Side-chain swaps in a minibinder against a glyoxalase-like protein

The target was a glyoxalase-like domain-containing protein from Pseudomonadota.

Target sequence: MSPLPLPSAVVFAKDVARLAAFYEAVAGLVARERAADHVVLETPGFQLVVHGLPKRVAAAIEIGVPPRVREDVPIKLALPVASIAEARRQAAALGGRIAPPARAWEARGFRACDGHDPEGNVFQVRETAGG

Starting binder sequence: GRDDDELERRLLRAIRERARRFVRASGASPLESAQLAYAFDAIFRQQADRARARGRSLEEVFEKMARAIDRAIAEDKDGDAEDAFERFVEYLRR

This is the structural model for those sequences.
């Protein structure tokens, strides 16, 4: 009997390569597949698929700098990181943002902080607390 | 301000209702439906940002976009979601 598929999320992107590179750097995800219209990123126990929009649809969209944050989406990706401080530096360098340390909190054995990627999707990063 | 943000959220909900009608009328697959929902949201926000920068009303943005969506639905004859979306973009640009 084959193992069950990994839990996964799909993030739609105007710029697949840029958004995938963001999550690779910020959350340490490893690319398992790169195709013309998507990249499959992995961490133990989870896959993130960065999936492009159709080219004609993507061409009609412009992403600002900084991007408009999508605050009204009721789902938020939460990713483990080795260090929120390092993830924050990487996010800033790559067109996203993780909120300053004053906005971090602790729960259930981890420290967490919210941010957004370069296309404005909100996410959370988590590091082990009290280590 | 806060009143302007509330107006934008209300108008975005109305755009989303039209986007759902667009998706149904164009015969979009479930994958296409999700991709188009992203696109309609992004375009409205982009147009709203431009209107604010130029001192134009959010209601005018909504009306123009809604008419373009409604026209693309009304003129869709073959149920091809990408072709219908291209017509929407053309109408929006005029």

All structures and binding outcomes described here were predicted by a model, and none was measured.

1. Swapping binder leucine 12 to tyrosine in helix 1 and tyrosine 38 to leucine in helix 2 was predicted to weaken binding, so the starting design remained the reference. Tyr38 had rested against target Phe12, Leu53, Ile61 and Arg70 and hydrogen-bonded to Glu119, whereas binder Leu12 had only grazed target Asp72. Losing the ring and hydroxyl at position 38 seemed the likelier cause, but the candidate could not be placed reliably.

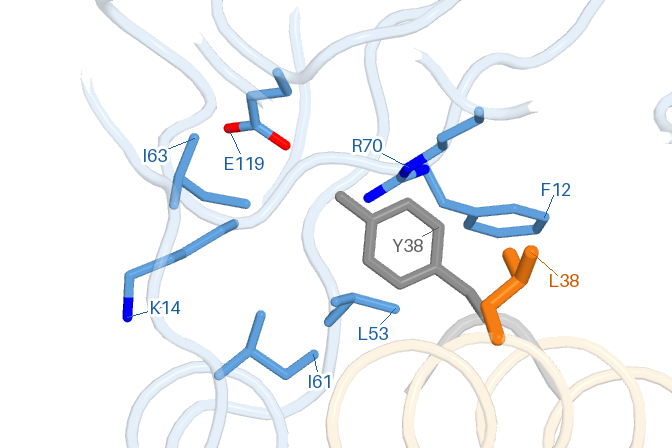
Tyrosine 38 to leucine near target Phe12, Leu53 and Glu119, with the old side chain gray, the new one orange and target residues blue. In every panel, a dashed line is a polar contact in that particular model; some don't hold up in repeat predictions, and the text doesn't count them.

2. With alanine 34 to glycine in helix 2 and glutamate 82 to glutamine in helix 4, predicted affinity was far higher, and this candidate became the reference. Gly34 kept little of alanine's packing against target Phe12. Gln82 exchanged a salt bridge to target Arg56 for a hydrogen bond and met Pro54. Binder Leu31 and Leu36 also reached target His51 and Val57, respectively, perhaps because removing a methyl group let helix 2 settle closer.

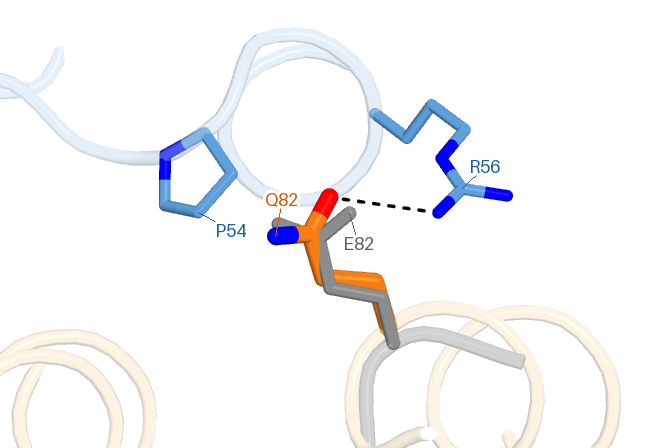
Glutamate 82 to glutamine, beside target Pro54 and Arg56.

3. Arginine 45 to lysine in helix 2, with glutamate 86 to alanine in helix 4, was predicted to be neutral and was not kept. Lys45 still lay against target Arg68, losing a salt bridge to Asp72 but avoiding close like-charge approaches to Arg68 and Arg70. Ala86 gave up a salt bridge to target Arg56. These changes may have been minor or offset one another.

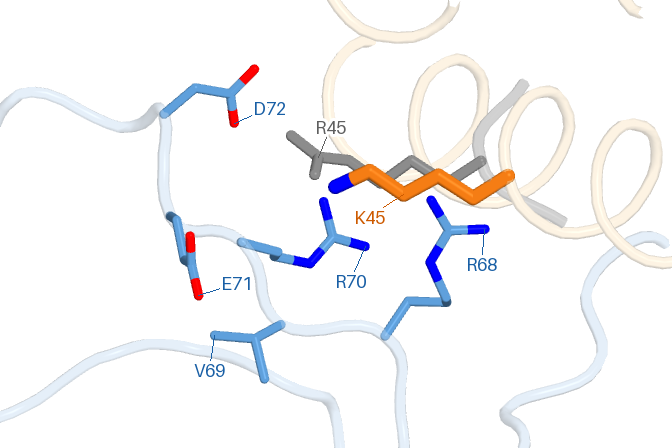
Arginine 45 to lysine, along the target loop from Arg68 to Asp72.

4. Leucine 31 to glutamate, in helix 2, greatly underperformed the reference in silico. A hydrogen bond to target His51 replaced packing against both Phe12 and His51, and binder Leu36 left target Val57. In this background, the polar contact apparently could not substitute for nonpolar packing.

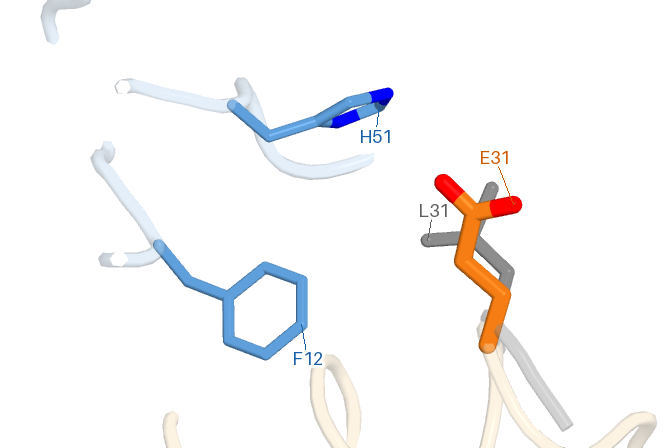
Leucine 31 to glutamate, with target Phe12 and His51.

5. The candidate combining glutamine 35 to tyrosine and alanine 42 to glutamate, both in helix 2, was far less likely to bind, by the model. Tyr35 reached target Val57 but lost glutamine's hydrogen bond to the Gly52 backbone, while Glu42 gained a salt bridge to target Arg70. Binder Tyr38 lost target Phe12 and Ile61, suggesting that one or both larger side chains disturbed the helix's fit.

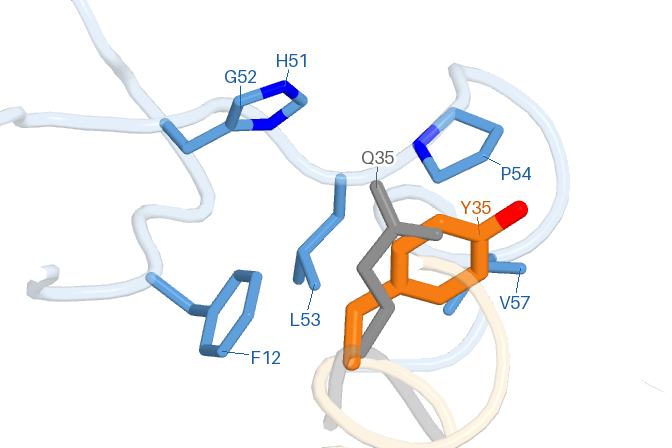
Glutamine 35 to tyrosine, near target Gly52, Leu53, Pro54 and Val57.

6. Alanine 39 to leucine in helix 2, with aspartate 80 to phenylalanine in a loop, was predicted to be strongly deleterious. Leu39 added target Leu53 and Val57 to alanine's contact with Ile61, but binder Leu36 and Phe85 lost target Val57 and Ala60, respectively. Asp80 had skimmed target Arg56, and Phe80 found no consistent partner. Crowding at position 39 was plausible, though not tested alone.

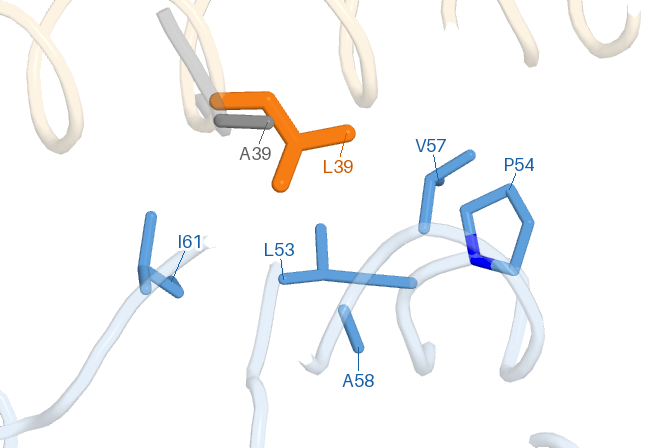
Alanine 39 to leucine, among target Leu53, Val57 and Ile61.

7. Changing arginine 9 to lysine in helix 1 left predicted affinity about the same, and the reference stood. Lysine lay against target Asp72, which arginine had only brushed. The swap conserved the positive charge, and the closer contact seemed to add little.

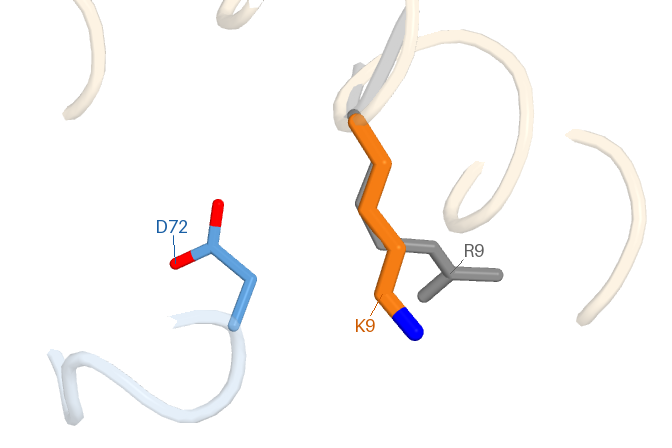
Arginine 9 to lysine, next to target Asp72.

8. Glutamate 86 to valine was predicted to strengthen binding and was carried forward. Val86 stayed against target Arg56 without the salt bridge, while binder Phe85 lost target Ala60. Arginine has a nonpolar stem as well as a charged tip, which may have suited valine, although no added contact explained the gain.

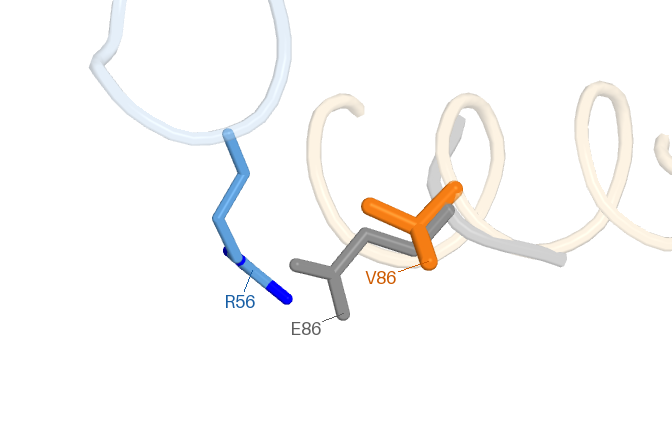
Glutamate 86 to valine, beside target Arg56.

9. Predicted affinity was lower than the new reference's after leucine 31 to valine and aspartate 49 to alanine, both in helix 2. The shorter Val31 lost target His51 and scarcely reached Phe12. Ala49 still touched target Arg68 but could not pair with its charge. Either loss could have contributed.

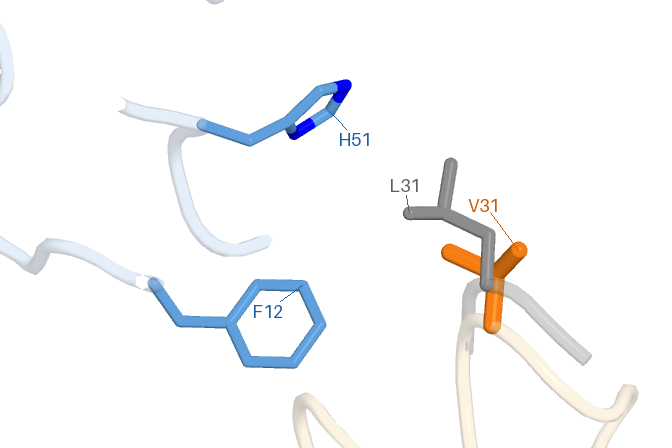
Leucine 31 to valine, near target Phe12 and His51.

10. Glutamine 35 to isoleucine, with arginine 93 to isoleucine in helix 4, was predicted to weaken binding sharply. Ile35 kept the packing against target Phe12, Leu53 and Pro54, but had no side-chain donor for the Gly52 backbone, and binder Leu31, Leu36 and Tyr38 each lost packing. Position 93 went from a glancing contact with target Ala60 to nothing persistent, making position 35 the stronger suspect.

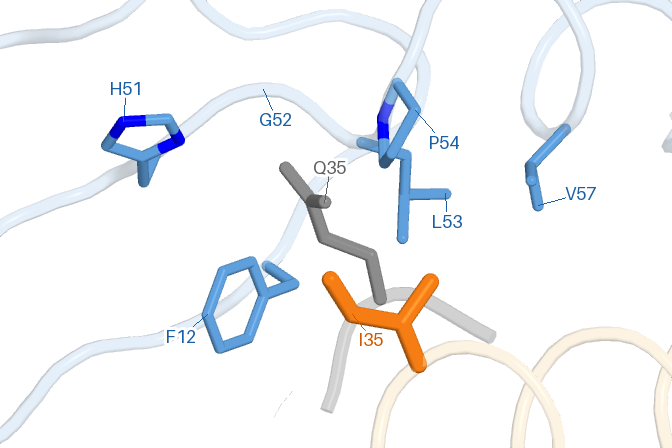
Glutamine 35 to isoleucine, with target Phe12, Gly52, Leu53 and Pro54.

11. Pairing glutamine 35 to asparagine with aspartate 83 to leucine in helix 4 made binding much less likely, by the model. No reliable binding arrangement emerged, so the new contacts were unknown. Asparagine's shorter reach may have kept its amide from target Gly52, and leucine could not preserve the salt bridge from binder Asp83 to target Arg56.

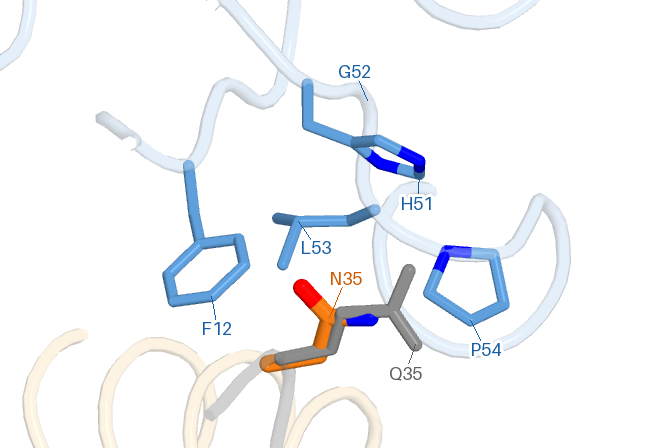
Glutamine 35 to asparagine, near target Phe12, His51 and Gly52.

12. The candidate carrying tyrosine 38 to alanine and aspartate 49 to asparagine underperformed by a wide margin in silico, and its placement was also uncertain. Alanine removed the ring that had spanned target Phe12, Leu53, Ile61 and Arg70, along with the hydroxyl bonded to Glu119. Asparagine removed the charge facing target Arg68. The result echoed candidate 1, again without isolating Tyr38.

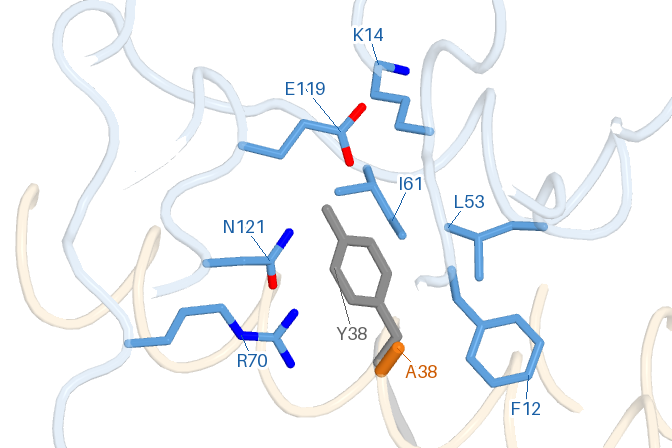
Tyrosine 38 to alanine, among target Phe12, Leu53, Arg70 and Glu119.

13. Reverting glutamine 82 to glutamate was predicted to be neutral, and Gln82 was retained. Glu82 kept the contact with target Pro54 and added packing, a salt bridge and a backbone hydrogen bond with Arg56. This indifference pointed to Gly34 as the main source of candidate 2's gain, although the binder now also carried Val86.

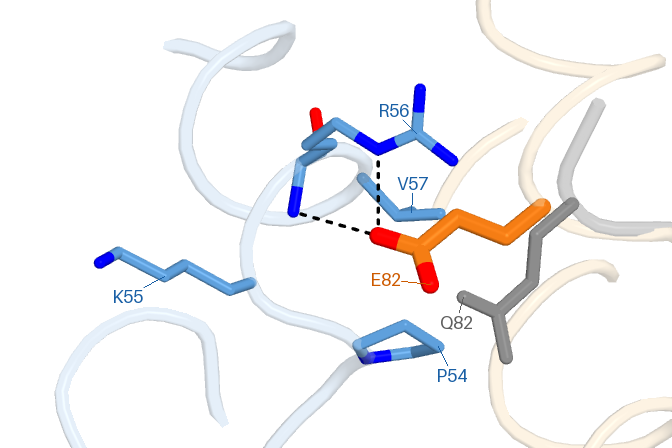
Glutamine 82 to glutamate, beside target Pro54 and Arg56.

14. Arginine 45 to tyrosine outperformed the reference in silico and replaced it. Tyr45 stayed against target Arg68, dropping a backbone hydrogen bond but also the positive charge near Arg68 and Arg70. Binder Arg13 gained a salt bridge to target Asp72, and binder Tyr38 traded target Ile61 for Ala13 and a hydrogen bond to the Phe12 backbone. Since lysine had also avoided the close like charges, an uncharged ring against arginine may have offered something further.

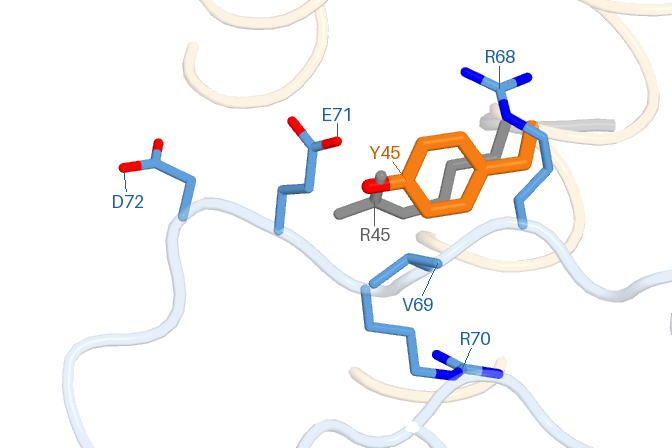
Arginine 45 to tyrosine, with target Arg68, Arg70 and Asp72.

15. Valine 86 to aspartate was predicted to be deleterious. Asp86 restored a salt bridge to target Arg56, yet binder Tyr38 lost hydrogen bonds to target Phe12 and Asn121, and binder Gln82 lost target Val57. As in candidate 8, the position appeared to prefer valine to an acid, despite the neighboring positive charge.

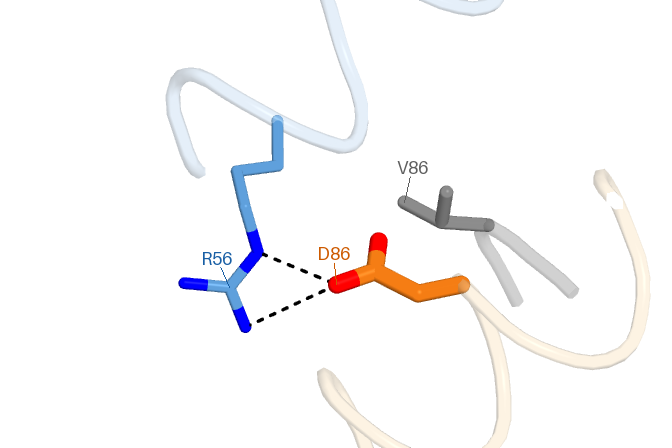
Valine 86 to aspartate, next to target Arg56.

16. Leucine 31 to glutamate, repeated on the current reference, left predicted affinity essentially unchanged and was not adopted. Glu31 lost target Phe12 and hardly met His51, while binder Gln35 lost its bond to target Gly52. The contacts did not explain the contrast with candidate 4; Tyr45 and Val86 may have made the interface more tolerant.

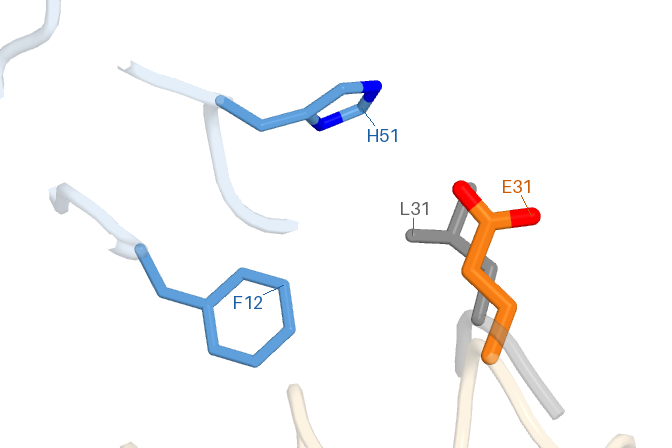
Leucine 31 to glutamate, beside target Phe12 and His51.

17. Arginine 13 to glutamine, in helix 1, matched the reference in silico and was not kept. Gln13 made only marginal contact with target Asp72, and the salt bridges to it from binder Arg13 and Arg16 both disappeared. These charge pairs therefore seemed to contribute little.

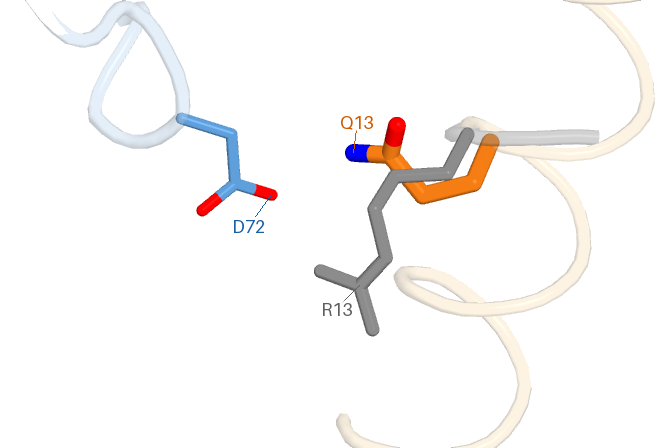
Arginine 13 to glutamine, near target Asp72.

The best design overall was candidate 14, carrying alanine 34 to glycine, arginine 45 to tyrosine, glutamate 82 to glutamine and glutamate 86 to valine. Its predicted affinity was far higher than the starting design's, and its interface was modelled with confidence.

Final binder sequence: GRDDDELERRLLRAIRERARRFVRASGASPLESGQLAYAFDAIFYQQADRARARGRSLEEVFEKMARAIDRAIAEDKDGDAQDAFVRFVEYLRR

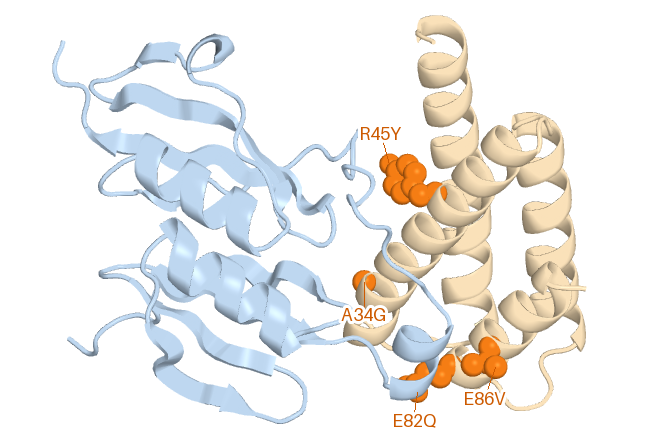
The final complex, with the target pale blue, the binder pale orange and side chains that differ from the start as orange spheres.

The predictions favored an interface carried by binder helix 2. Tyr38 supplied a ring against target Phe12 and Leu53 and hydrogen bonds to Glu119 and Asn121, while binder Gln35 extended an amide toward target Gly52, although that bond was not always essential. Small side chains at binder positions 34, 39 and 42 appeared to suit the close approach to target Phe12 and Ile61. Beside target Arg68, the model preferred tyrosine to arginine at binder position 45, and possibly an acid at 49. Beside target Arg56, it preferred valine to either acid at position 86 of helix 4, and accepted glutamine or glutamate at 82.

The predictions argued against replacing binder Gln35 or Tyr38 and against enlarging Ala39 or Ala42, though that evidence came from paired swaps. Leucine was the safer choice at binder position 31, where its value depended on the background. Adding a salt bridge did not by itself raise predicted affinity.